Researcher: The target is bacterial thioredoxin, and the site is chemically mixed. A tryptophan lies exposed beside the active-site cysteines, two acidic residues sit close by, and a loop offers backbone polar groups. A binder has to cover greasy surface and satisfy charge and hydrogen bonds at once. The starting point is an 82-residue minibinder.

Target sequence: MAVQHINDDEYDKLVKEGKPLVVDFWAPWCGPCRMIGPIFEEISNTLGDKVTFAKINVDENQKAASQNGVTSIPSIIFFKDGKRIDTLIGAVPKPMLEQKIKAVFAIQ
Starting binder sequence: DSYEEALEAFLELVKRLGFSEEMIRDMRDVLRGKASKKLYRKYLFTFRMMQSNASHFDPEEQRYINRIARRIEEVLKAAENQ

Folding the sequences together gives this model.
Amino acid sequence: MAVQHINDDEYDKLVKEGKPLVVDFWAPWCGPCRMIGPIFEEISNTLGDKVTFAKINVDENQKAASQNGVTSIPSIIFFKDGKRIDTLIGAVPKPMLEQKIKAVFAIQ
Amino acid sequence: DSYEEALEAFLELVKRLGFSEEMIRDMRDVLRGKASKKLYRKYLFTFRMMQSNASHFDPEEQRYINRIARRIEEVLKAAENQ
């Protein structure tokens, strides 16, 4: 499935659903964030059936970022059962991000 | 006007950073004291976030970001004290 572009209300709903969720916190002015976007999309094409992939623009949706203490972007935050279970800060190569997502959610 | 020149130079910077034309228009209003309190808070948040991610910017960009963040704070504080 494609990466969902969500707002604060949609973020709250996705977290509350409790299913495996990975959220990319980004902003237009963040060069490394723009590099991560295509990588995030590519991984969603192979893992999107098992994990919900979403991205949220922190300039337009400040509540989710504030609630999670996001001060450095990109921040990739992992949720399951309504709880934050891990965080990855900064842009990383695709193999590292994909391996992290699989590890966090115990995907083979 | 020195202020107007600095404002336009900064807005060209934010345009290069991928800010929308709407955001650029909003920034003019915010920096000139013509915006709602909601917009002042929105853009103060944006600029504080940019400051927290200063390594993404060269030194000249960092100086502009810091200067504008301070001006937004001053305008917001003045608007709250009316």
């Amino acid at each position: 499935m494609a990466v969902q572009h969500i707002n604060d209300d949609e973020y709250d709903k996705l977290v509350k659903e409790g299913k495996p969720l990975v959220v990319d916190f980004w902003a237009p002015w963040c060069g490394p964030c723009r590099m991560i976007g295509p990588i995030f999309e590519e991984i969603s094409n192979t893992l999107g059936d098992k994990v919900t992939f979403a991205k949220i623009n922190v300039d337009e949706n400040q509540k989710a970022a504030s609630q999670n203490g996001v001060t450095s972007i990109p921040s990739i935050i992992f949720f399951k059962d309504g709880k934050r279970i891990d965080t990855l800060i900064g842009a990383v190569p695709k193999p590292m991000l994909e391996q992290k997502i699989k590890a966090v959610f115990a995907i083979q | 006007d020195s202020y107007e020149e600095a404002l336009e130079a900064f807005l060209e910077l934010v345009k290069r950073l991928g800010f929308s034309e709407e955001m650029i228009r909003d920034m003019r209003d915010v920096l000139r004291g013509k915006a709602s309190k909601k917009l002042y808070r929105k853009y103060l948040f944006t600029f504080r976030m940019m400051q927290s991610n200063a390594s993404h910017f060269d030194p000249e960009e960092q100086r502009y970001i810091n200067r504008i963040a301070r001006r937004i704070e001053e305008v917001l504080k003045a608007a709250e004290n009316q």

Modeller: Everything I say about structure or binding is computed; none of it has been measured. Each variant is built on the reference, the best design so far, and replaces it only if predicted to bind better.

Researcher: Take Lys42 to His, Met50 to Val and His56 to Ala in the binder. Lys42 forms a salt bridge with target Glu60 and a backbone hydrogen bond to target Gln62, Met50 covers target Trp29, and His56 rests against target Cys30 and Pro32. Will these edits let the binder engage the target more strongly?

Modeller: No, much less strongly, by prediction, so the reference stays. The model finds no reliable placement, so there are no new contacts to read. One likely factor is that histidine, mostly neutral, answers Glu60 less well than lysine, but the three edits can't be separated.

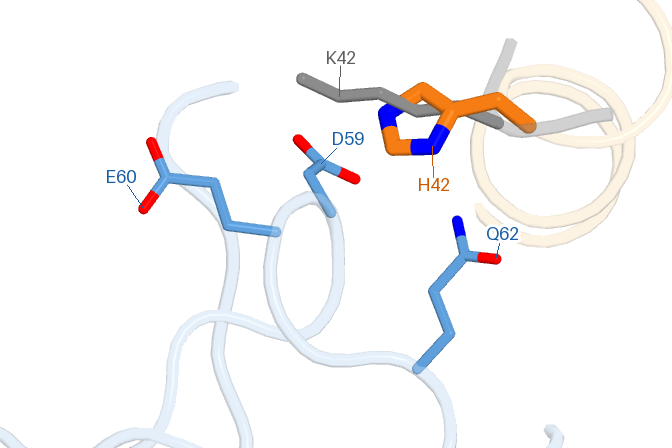
Binder edit Lys42 to His near target Asp59, Glu60 and Gln62, with the old side chain gray, the new one orange and target residues blue. Only one of the repeated predictions is pictured each time, with dashes for its possible hydrogen bonds; some don't hold up in repeat predictions, and the text doesn't count them.

Researcher: Next, Leu17 to Gly, Thr46 to Asp and Met49 to Leu. Leu17 lies on target Trp29 and its backbone bonds to target Arg34. Thr46 hydrogen-bonds to target Asp59, and Met49 covers target Trp29, Val58 and Thr71. What is the expected effect on binding?

Modeller: Expected to diminish it greatly; the reference is unchanged. Again the predicted complex is too uncertain to give contacts. Asp46 would probably set a negative charge against target Asp59, though the other two edits may share the blame.

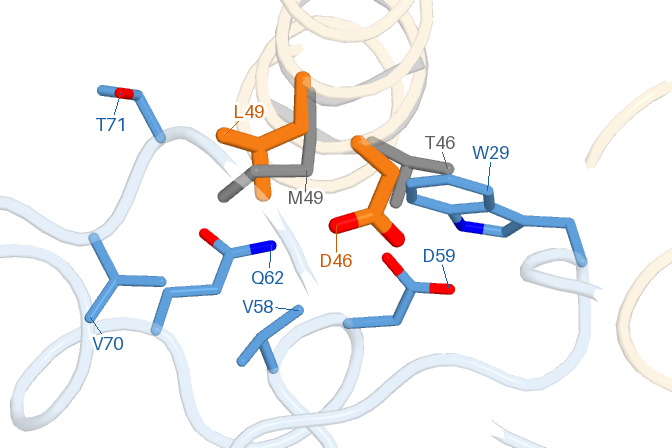
Binder edits Met49 to Leu and Thr46 to Asp, laid onto the earlier design's pose, with target Trp29, Val58, Asp59, Gln62, Val70 and Thr71.

Researcher: Which direction does affinity move with Arg41 to Asp, Phe45 to Tyr and Met50 to Gln? Arg41 has no lasting contact, Phe45 sits against target Gln62, and Met50 covers target Trp29.

Modeller: Downward, and far, in the prediction. The variant is dropped, and it has no trustworthy pose. A polar glutamine is probably a poorer cover for Trp29 than methionine, but nothing here isolates that edit.

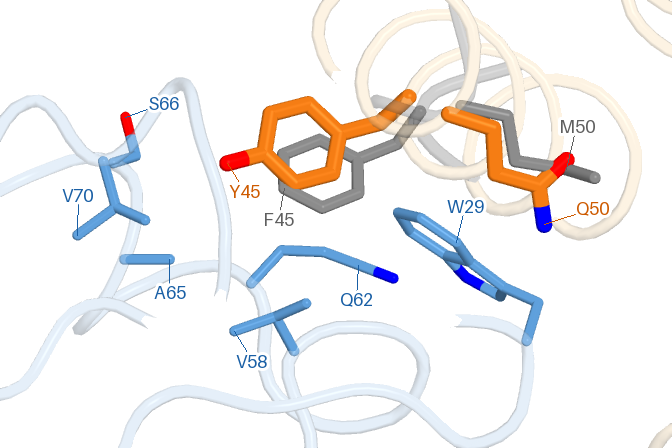
Binder edits Phe45 to Tyr and Met50 to Gln, with target Trp29, Val58, Gln62, Ala65, Ser66 and Val70.

Researcher: Will Met49 to Arg with His56 to Tyr strengthen the predicted grip? Met49 covers target Trp29, Val58 and Thr71; His56 rests against target Cys30 and Pro32.

Modeller: No, it is predicted to be far weaker, and the reference holds. The model can't settle how this pair would dock. Arginine likely brings an unwelcome charge to the largely nonpolar spot that methionine fills, while the part played by Tyr56 stays unknown.

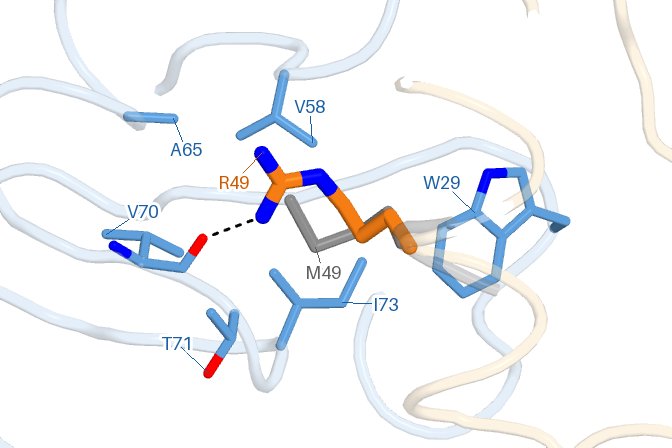
Binder edit Met49 to Arg, with target Trp29, Val58, Ala65, Val70, Thr71 and Ile73.

Researcher: For my report, what is the expected effect of Met23 to Asn with Asn53 to Tyr? Met23 only grazes target Asp59. Asn53 lies against target Trp29 and Ser72, and its side chain hydrogen-bonds to the backbone of target Thr71 and Ile73.

Modeller: Expected to diminish binding severely, so the reference stands. No dependable interface is predicted. Tyrosine is bulkier and lacks the amide that makes both backbone bonds, which may well matter more than a grazing contact at position 23.

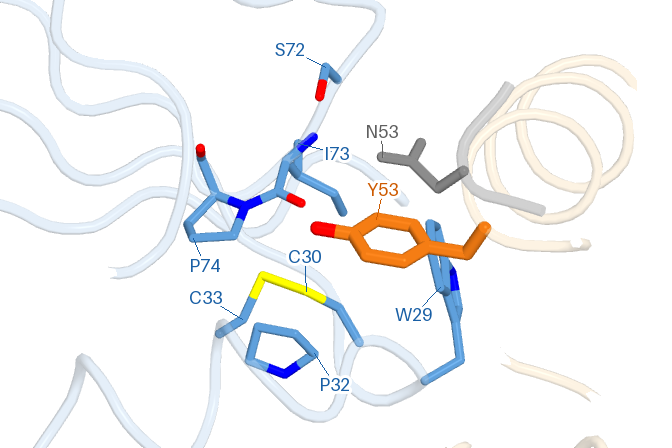
Binder edit Asn53 to Tyr, laid onto the earlier design's pose, with target Trp29, Cys30, Pro32, Cys33, Ser72, Ile73 and Pro74.

Researcher: Now two helix positions away from the target: Ala6 to Val and Val75 to Leu. Neither old residue has a lasting contact. Which way does affinity go?

Modeller: Upward, by prediction, and this variant becomes the reference. Yet neither new side chain reaches the target, and the backbone bond from Leu17 to target Arg34 disappears. The contacts don't explain the gain.

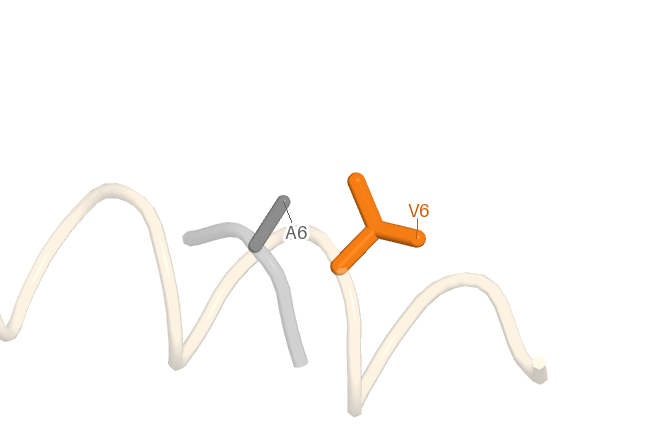
Binder edit Ala6 to Val, with no target residue close enough to be drawn.

Researcher: On that new reference, will Lys42 to His, Phe45 to Asn and Asn53 to Ala help the binder hold on? Lys42 pairs with target Glu60 and bonds through its backbone to Gln62, Phe45 sits against that same Gln62, and Asn53 keeps its contacts with target Trp29 and Ser72 and its bonds to the loop backbone.

Modeller: No, the predicted binding is far weaker, and the variant is set aside. Its pose is unresolved. Alanine has no polar group to replace Asn53's hydrogen bonds, a probable cost, but all three edits remove something useful.

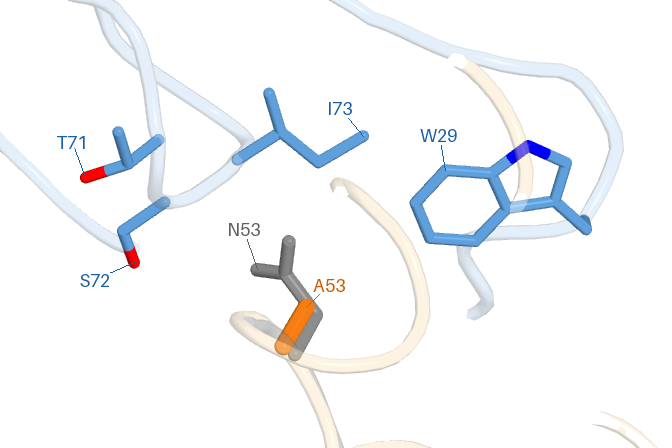
Binder edit Asn53 to Ala, laid onto the earlier design's pose, with target Trp29, Thr71, Ser72 and Ile73.

Researcher: What is expected of Gly18 to Pro with Ala69 to Val? Gly18 just brushes target Pro28, and Ala69 has no lasting contact.

Modeller: Expected to enhance binding, so these edits join the reference. Pro18 now covers target Pro28 and Trp29, while Met23 loses its contact with target Asp59. Proline's larger nonpolar surface probably helps, though Val69, still clear of the target, could also contribute.

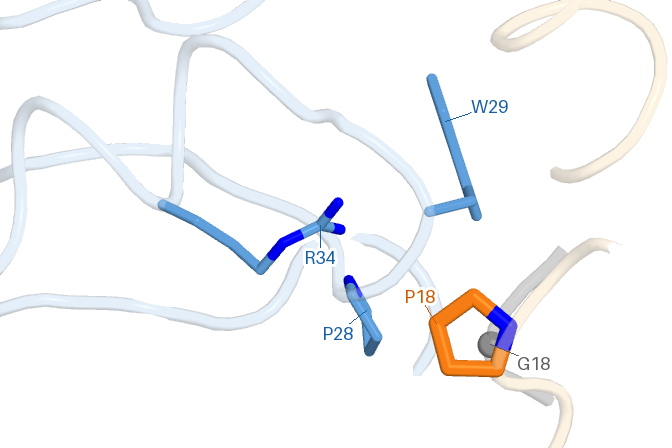
Binder edit Gly18 to Pro, with target Pro28, Trp29 and Arg34.

Researcher: Where does affinity go with Phe45 to Gln and Thr46 to Glu? Phe45 lies against target Gln62, and Thr46 touches and hydrogen-bonds to target Asp59.

Modeller: Steeply downward, the model predicts, leaving the reference in place. It offers no pose worth reading. Glu46 would likely be repelled by target Asp59, but the lost aromatic ring at position 45 can't be excluded.

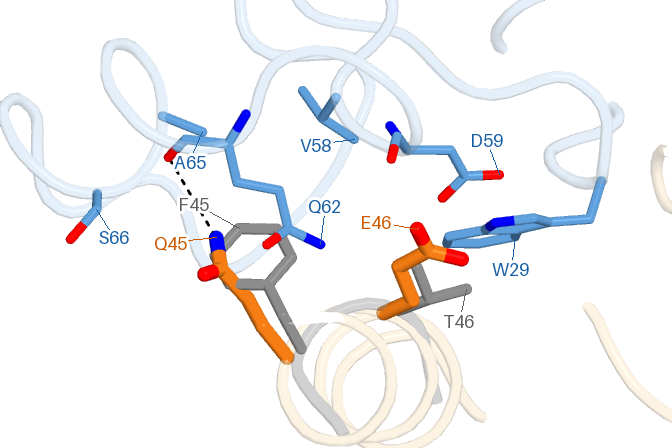
Binder edits Thr46 to Glu and Phe45 to Gln, with target Trp29, Val58, Asp59, Gln62, Ala65 and Ser66.

Researcher: Will Tyr40 to Leu and Tyr64 to Asp give a stronger hold? Neither tyrosine has a lasting contact with the target.

Modeller: No, about as strong, by prediction, so the reference isn't replaced. Leu40 and Asp64 also stay clear of the target, which fits the lack of change.

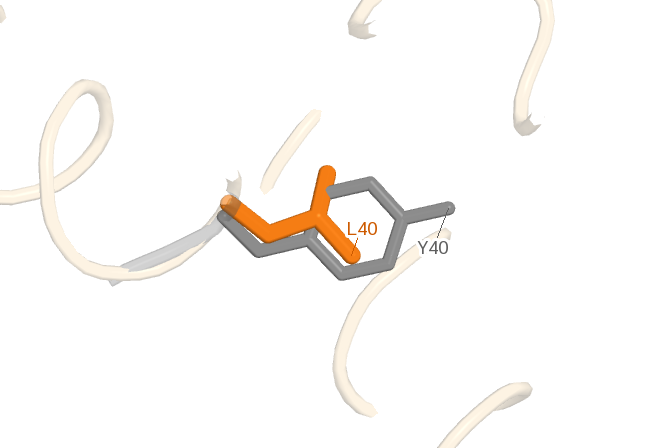
Binder edit Tyr40 to Leu in the variant that also carries Tyr64 to Asp, with no target residue close enough to be drawn.

Researcher: And Tyr40 to Leu with Glu74 to Arg, again two positions without lasting contacts: what is the expected effect?

Modeller: Expected to have essentially none, and the reference remains. Neither new side chain meets the target. Thr46 trades its hydrogen bond to target Asp59 for one to target Gln62, apparently at little cost.

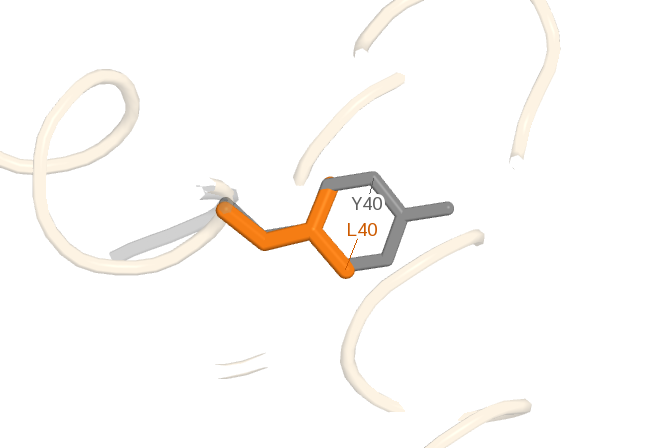
Binder edit Tyr40 to Leu in the variant that also carries Glu74 to Arg, with no target residue close enough to be drawn.

Researcher: Which direction for Glu22 to Lys, Phe47 to Tyr and Glu74 to Arg? None of the three old residues has a lasting contact.

Modeller: Upward, in the prediction, and all three edits enter the reference. Lys22 now brushes target Glu60, Thr46 gains a hydrogen bond to target Gln62, and Tyr47 and Arg74 remain clear. Replacing a negative charge with a positive one near Glu60 may help, but the gain can't be assigned to one edit.

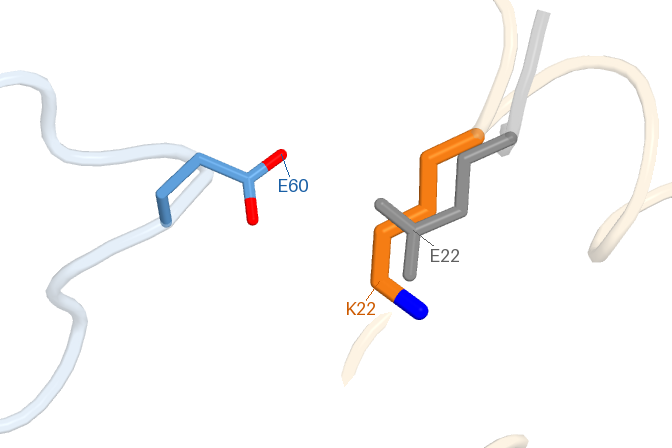
Binder edit Glu22 to Lys, with target Glu60.

Researcher: From here, will Pro18 to Tyr and Phe19 to Gly improve engagement? Pro18 covers target Pro28 and Trp29, and Phe19 also lies on Trp29.

Modeller: No, predicted binding is far weaker; the reference stays. Tyr18 actually touches target Pro28, Trp29 and Asp59 and hydrogen-bonds to the latter two. Leu17 gains contact with Trp29, but Met49 loses target Val70 and Gly19 touches nothing lastingly. Losing Phe19's aromatic ring is the likelier cost, though the pair isn't separated.

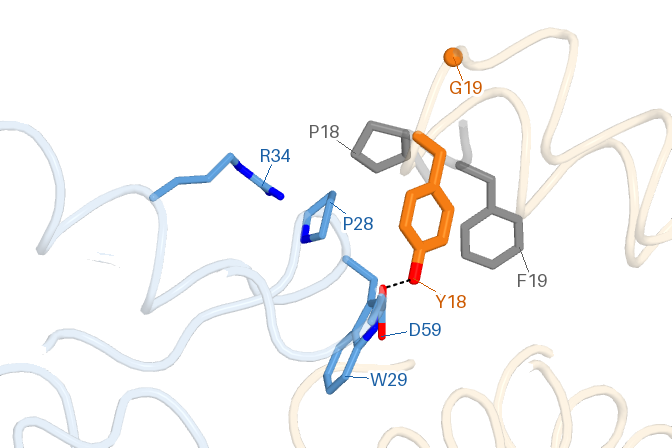
Binder edits Pro18 to Tyr and Phe19 to Gly, with target Pro28, Trp29, Arg34 and Asp59.

Researcher: What is the expected effect of Ser20 to Pro and Thr46 to Ser? Ser20 has no lasting contact; Thr46 hydrogen-bonds to target Gln62.

Modeller: Expected to leave binding about where it is, so nothing is carried forward. Pro20 reaches target Pro28, Ser46 bonds to target Asp59 instead, and Asn53 loses its contact with Trp29. Serine keeps threonine's hydroxyl, which may be why position 46 tolerates it.

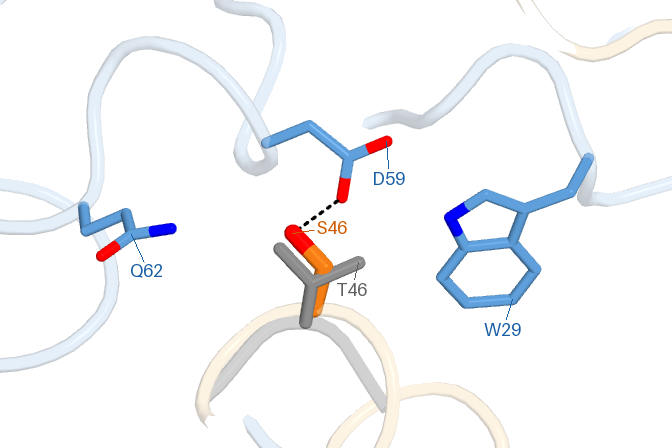
Binder edit Thr46 to Ser, with target Trp29, Asp59 and Gln62.

Researcher: Which way does Met23 to Lys with Ser52 to Asn push affinity? Met23 grazes target Asp59, and Ser52 sits against target Thr71.

Modeller: Sharply downward, by prediction, and the reference is kept. This is despite Lys23 forming salt bridges with target Asp59 and Glu60, Asn52 holding its contact with Thr71, and Leu17 gaining Trp29. Elsewhere, Pro18 loses Trp29, Met49 loses Val70, and Thr46 loses its bond to Gln62. Those losses may outweigh the new charge pairs, but they don't fully explain so large a drop.

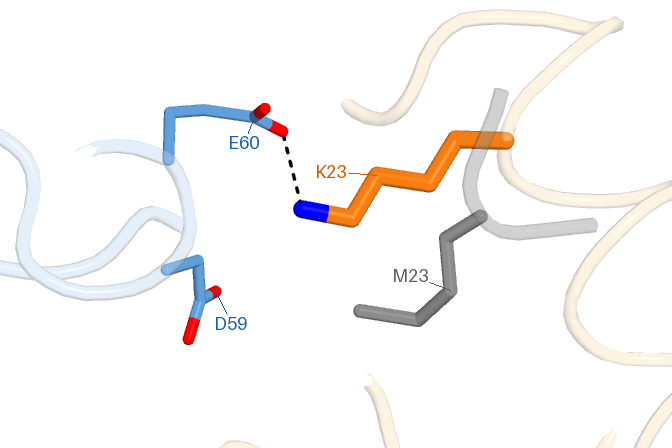
Binder edit Met23 to Lys, with target Asp59 and Glu60.

Researcher: Will Lys22 to Phe and Met49 to Ser tighten binding? Lys22 brushes target Glu60; Met49 covers target Trp29, Val70 and Thr71.

Modeller: No, it is predicted to loosen it badly, and the reference survives. The docked arrangement is unresolved. Serine is probably too small and polar to replace methionine there, with Phe22 a possible second fault.

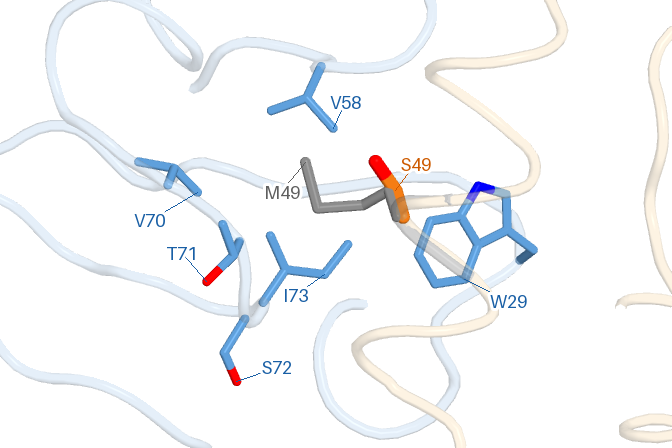
Binder edit Met49 to Ser, with target Trp29, Val58, Val70, Thr71, Ser72 and Ile73.

Researcher: What should I expect from Ser20 to Glu with Met49 to Gln? Ser20 has no lasting contact, and Met49 covers target Trp29, Val70 and Thr71.

Modeller: Expected to diminish binding greatly; the reference is untouched. Gln49 keeps Trp29 and its side chain bonds to the backbone of Val70, but Ser52 loses Thr71. Glu20 meets target Pro28 while lying near Glu60, and that pairing of like charges is a plausible penalty. Gln49 may add its own.

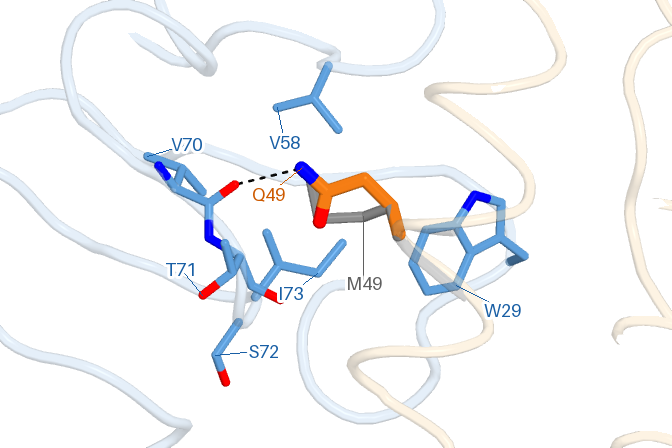
Binder edit Met49 to Gln, with target Trp29, Val58, Val70, Thr71, Ser72 and Ile73.

Researcher: Where does affinity move with Leu17 to Tyr and Ser52 to Lys? Leu17 now only skims target Trp29, and Ser52 sits against target Thr71.

Modeller: Far downward, according to the model, so the reference holds. Tyr17 covers Trp29 more fully, Lys52 still meets Thr71, and His56 gains Trp29. Against that, Pro18 loses Trp29 and Lys42 loses its backbone bond to Gln62. These mixed changes don't account for the size of the fall.

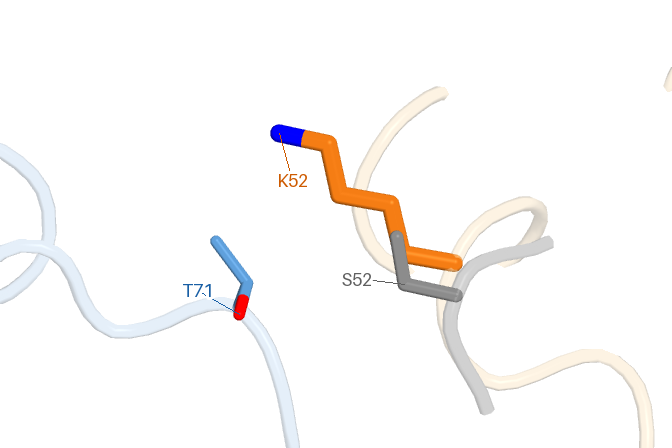
Binder edit Ser52 to Lys, with target Thr71.

Researcher: Will Met23 to His and Lys42 to Arg bring a firmer hold? Met23 grazes target Asp59, while Lys42 has its salt bridge to target Glu60 and its backbone bond to target Gln62.

Modeller: No, a weaker one is predicted, though the drop is less severe than many here. Arg42 keeps the backbone bond to Gln62, and its side chain bonds to the backbone of Asp59, but the salt bridge is gone. His23 has no lasting contact, and Pro18 loses Trp29. Losing the charge pair with Glu60 is a reasonable suspect.

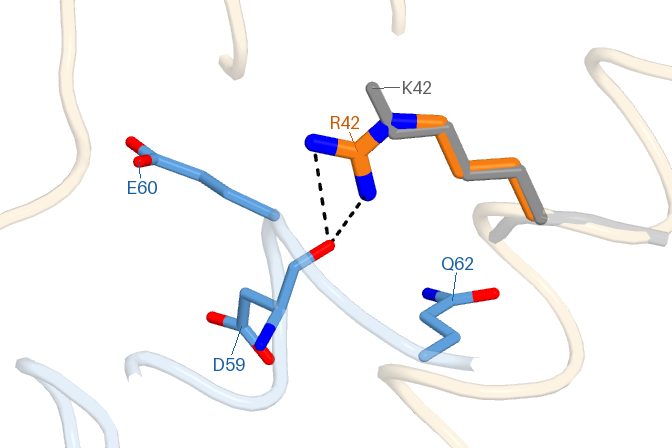
Binder edit Lys42 to Arg, with target Asp59, Glu60 and Gln62.

Researcher: Which design is the overall best, then?

Modeller: The reference set by Glu22 to Lys, Phe47 to Tyr and Glu74 to Arg, which also carries Ala6 to Val, Val75 to Leu, Gly18 to Pro and Ala69 to Val. It is predicted to bind far better than the starting design.

Final binder sequence: DSYEEVLEAFLELVKRLPFSEKMIRDMRDVLRGKASKKLYRKYLFTYRMMQSNASHFDPEEQRYINRIVRRIERLLKAAENQ

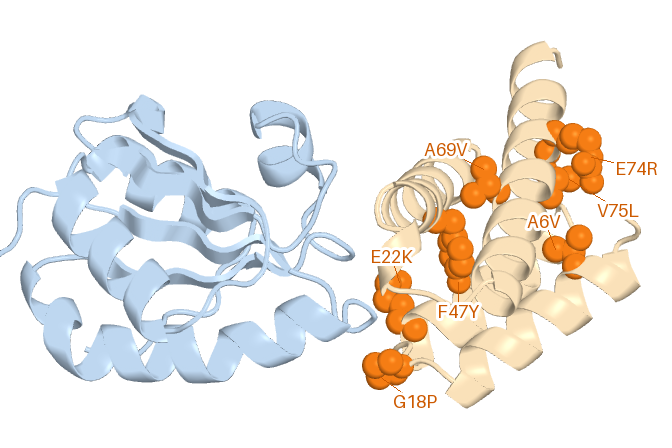
The whole final complex, with the target pale blue, the binder pale orange and side chains that differ from the start shown as orange spheres.

Researcher: What does this target want from a binder?

Modeller: The predictions favor a nonpolar cover over target Trp29, built from Pro18, Phe19, Met49, Met50 and Phe57. Met49 looks especially demanding: leucine, arginine, serine and glutamine all come with large predicted losses, though always alongside other edits. Phe57 is never varied, so its importance is only inferred from its contact.

Around that cover, the favored side chains are specific. Position 42 wants lysine facing target Glu60; neither histidine nor arginine does as well. Position 45 favors phenylalanine against Gln62. Position 46 suits a small hydroxyl residue, and acidic ones there are best avoided beside Asp59. Position 53 wants asparagine, whose side chain bonds to the backbone of Thr71 and Ile73, and position 56 favors histidine near Cys30 and Pro32.

Avoid adding negative charge near Asp59 and Glu60, but don't assume that any added positive charge helps: Lys23 makes salt bridges in a variant that still falls badly. Away from the interface, some edits are neutral and others accompany gains that the contacts can't explain. Since every variant combines edits, these are preferences to test one at a time.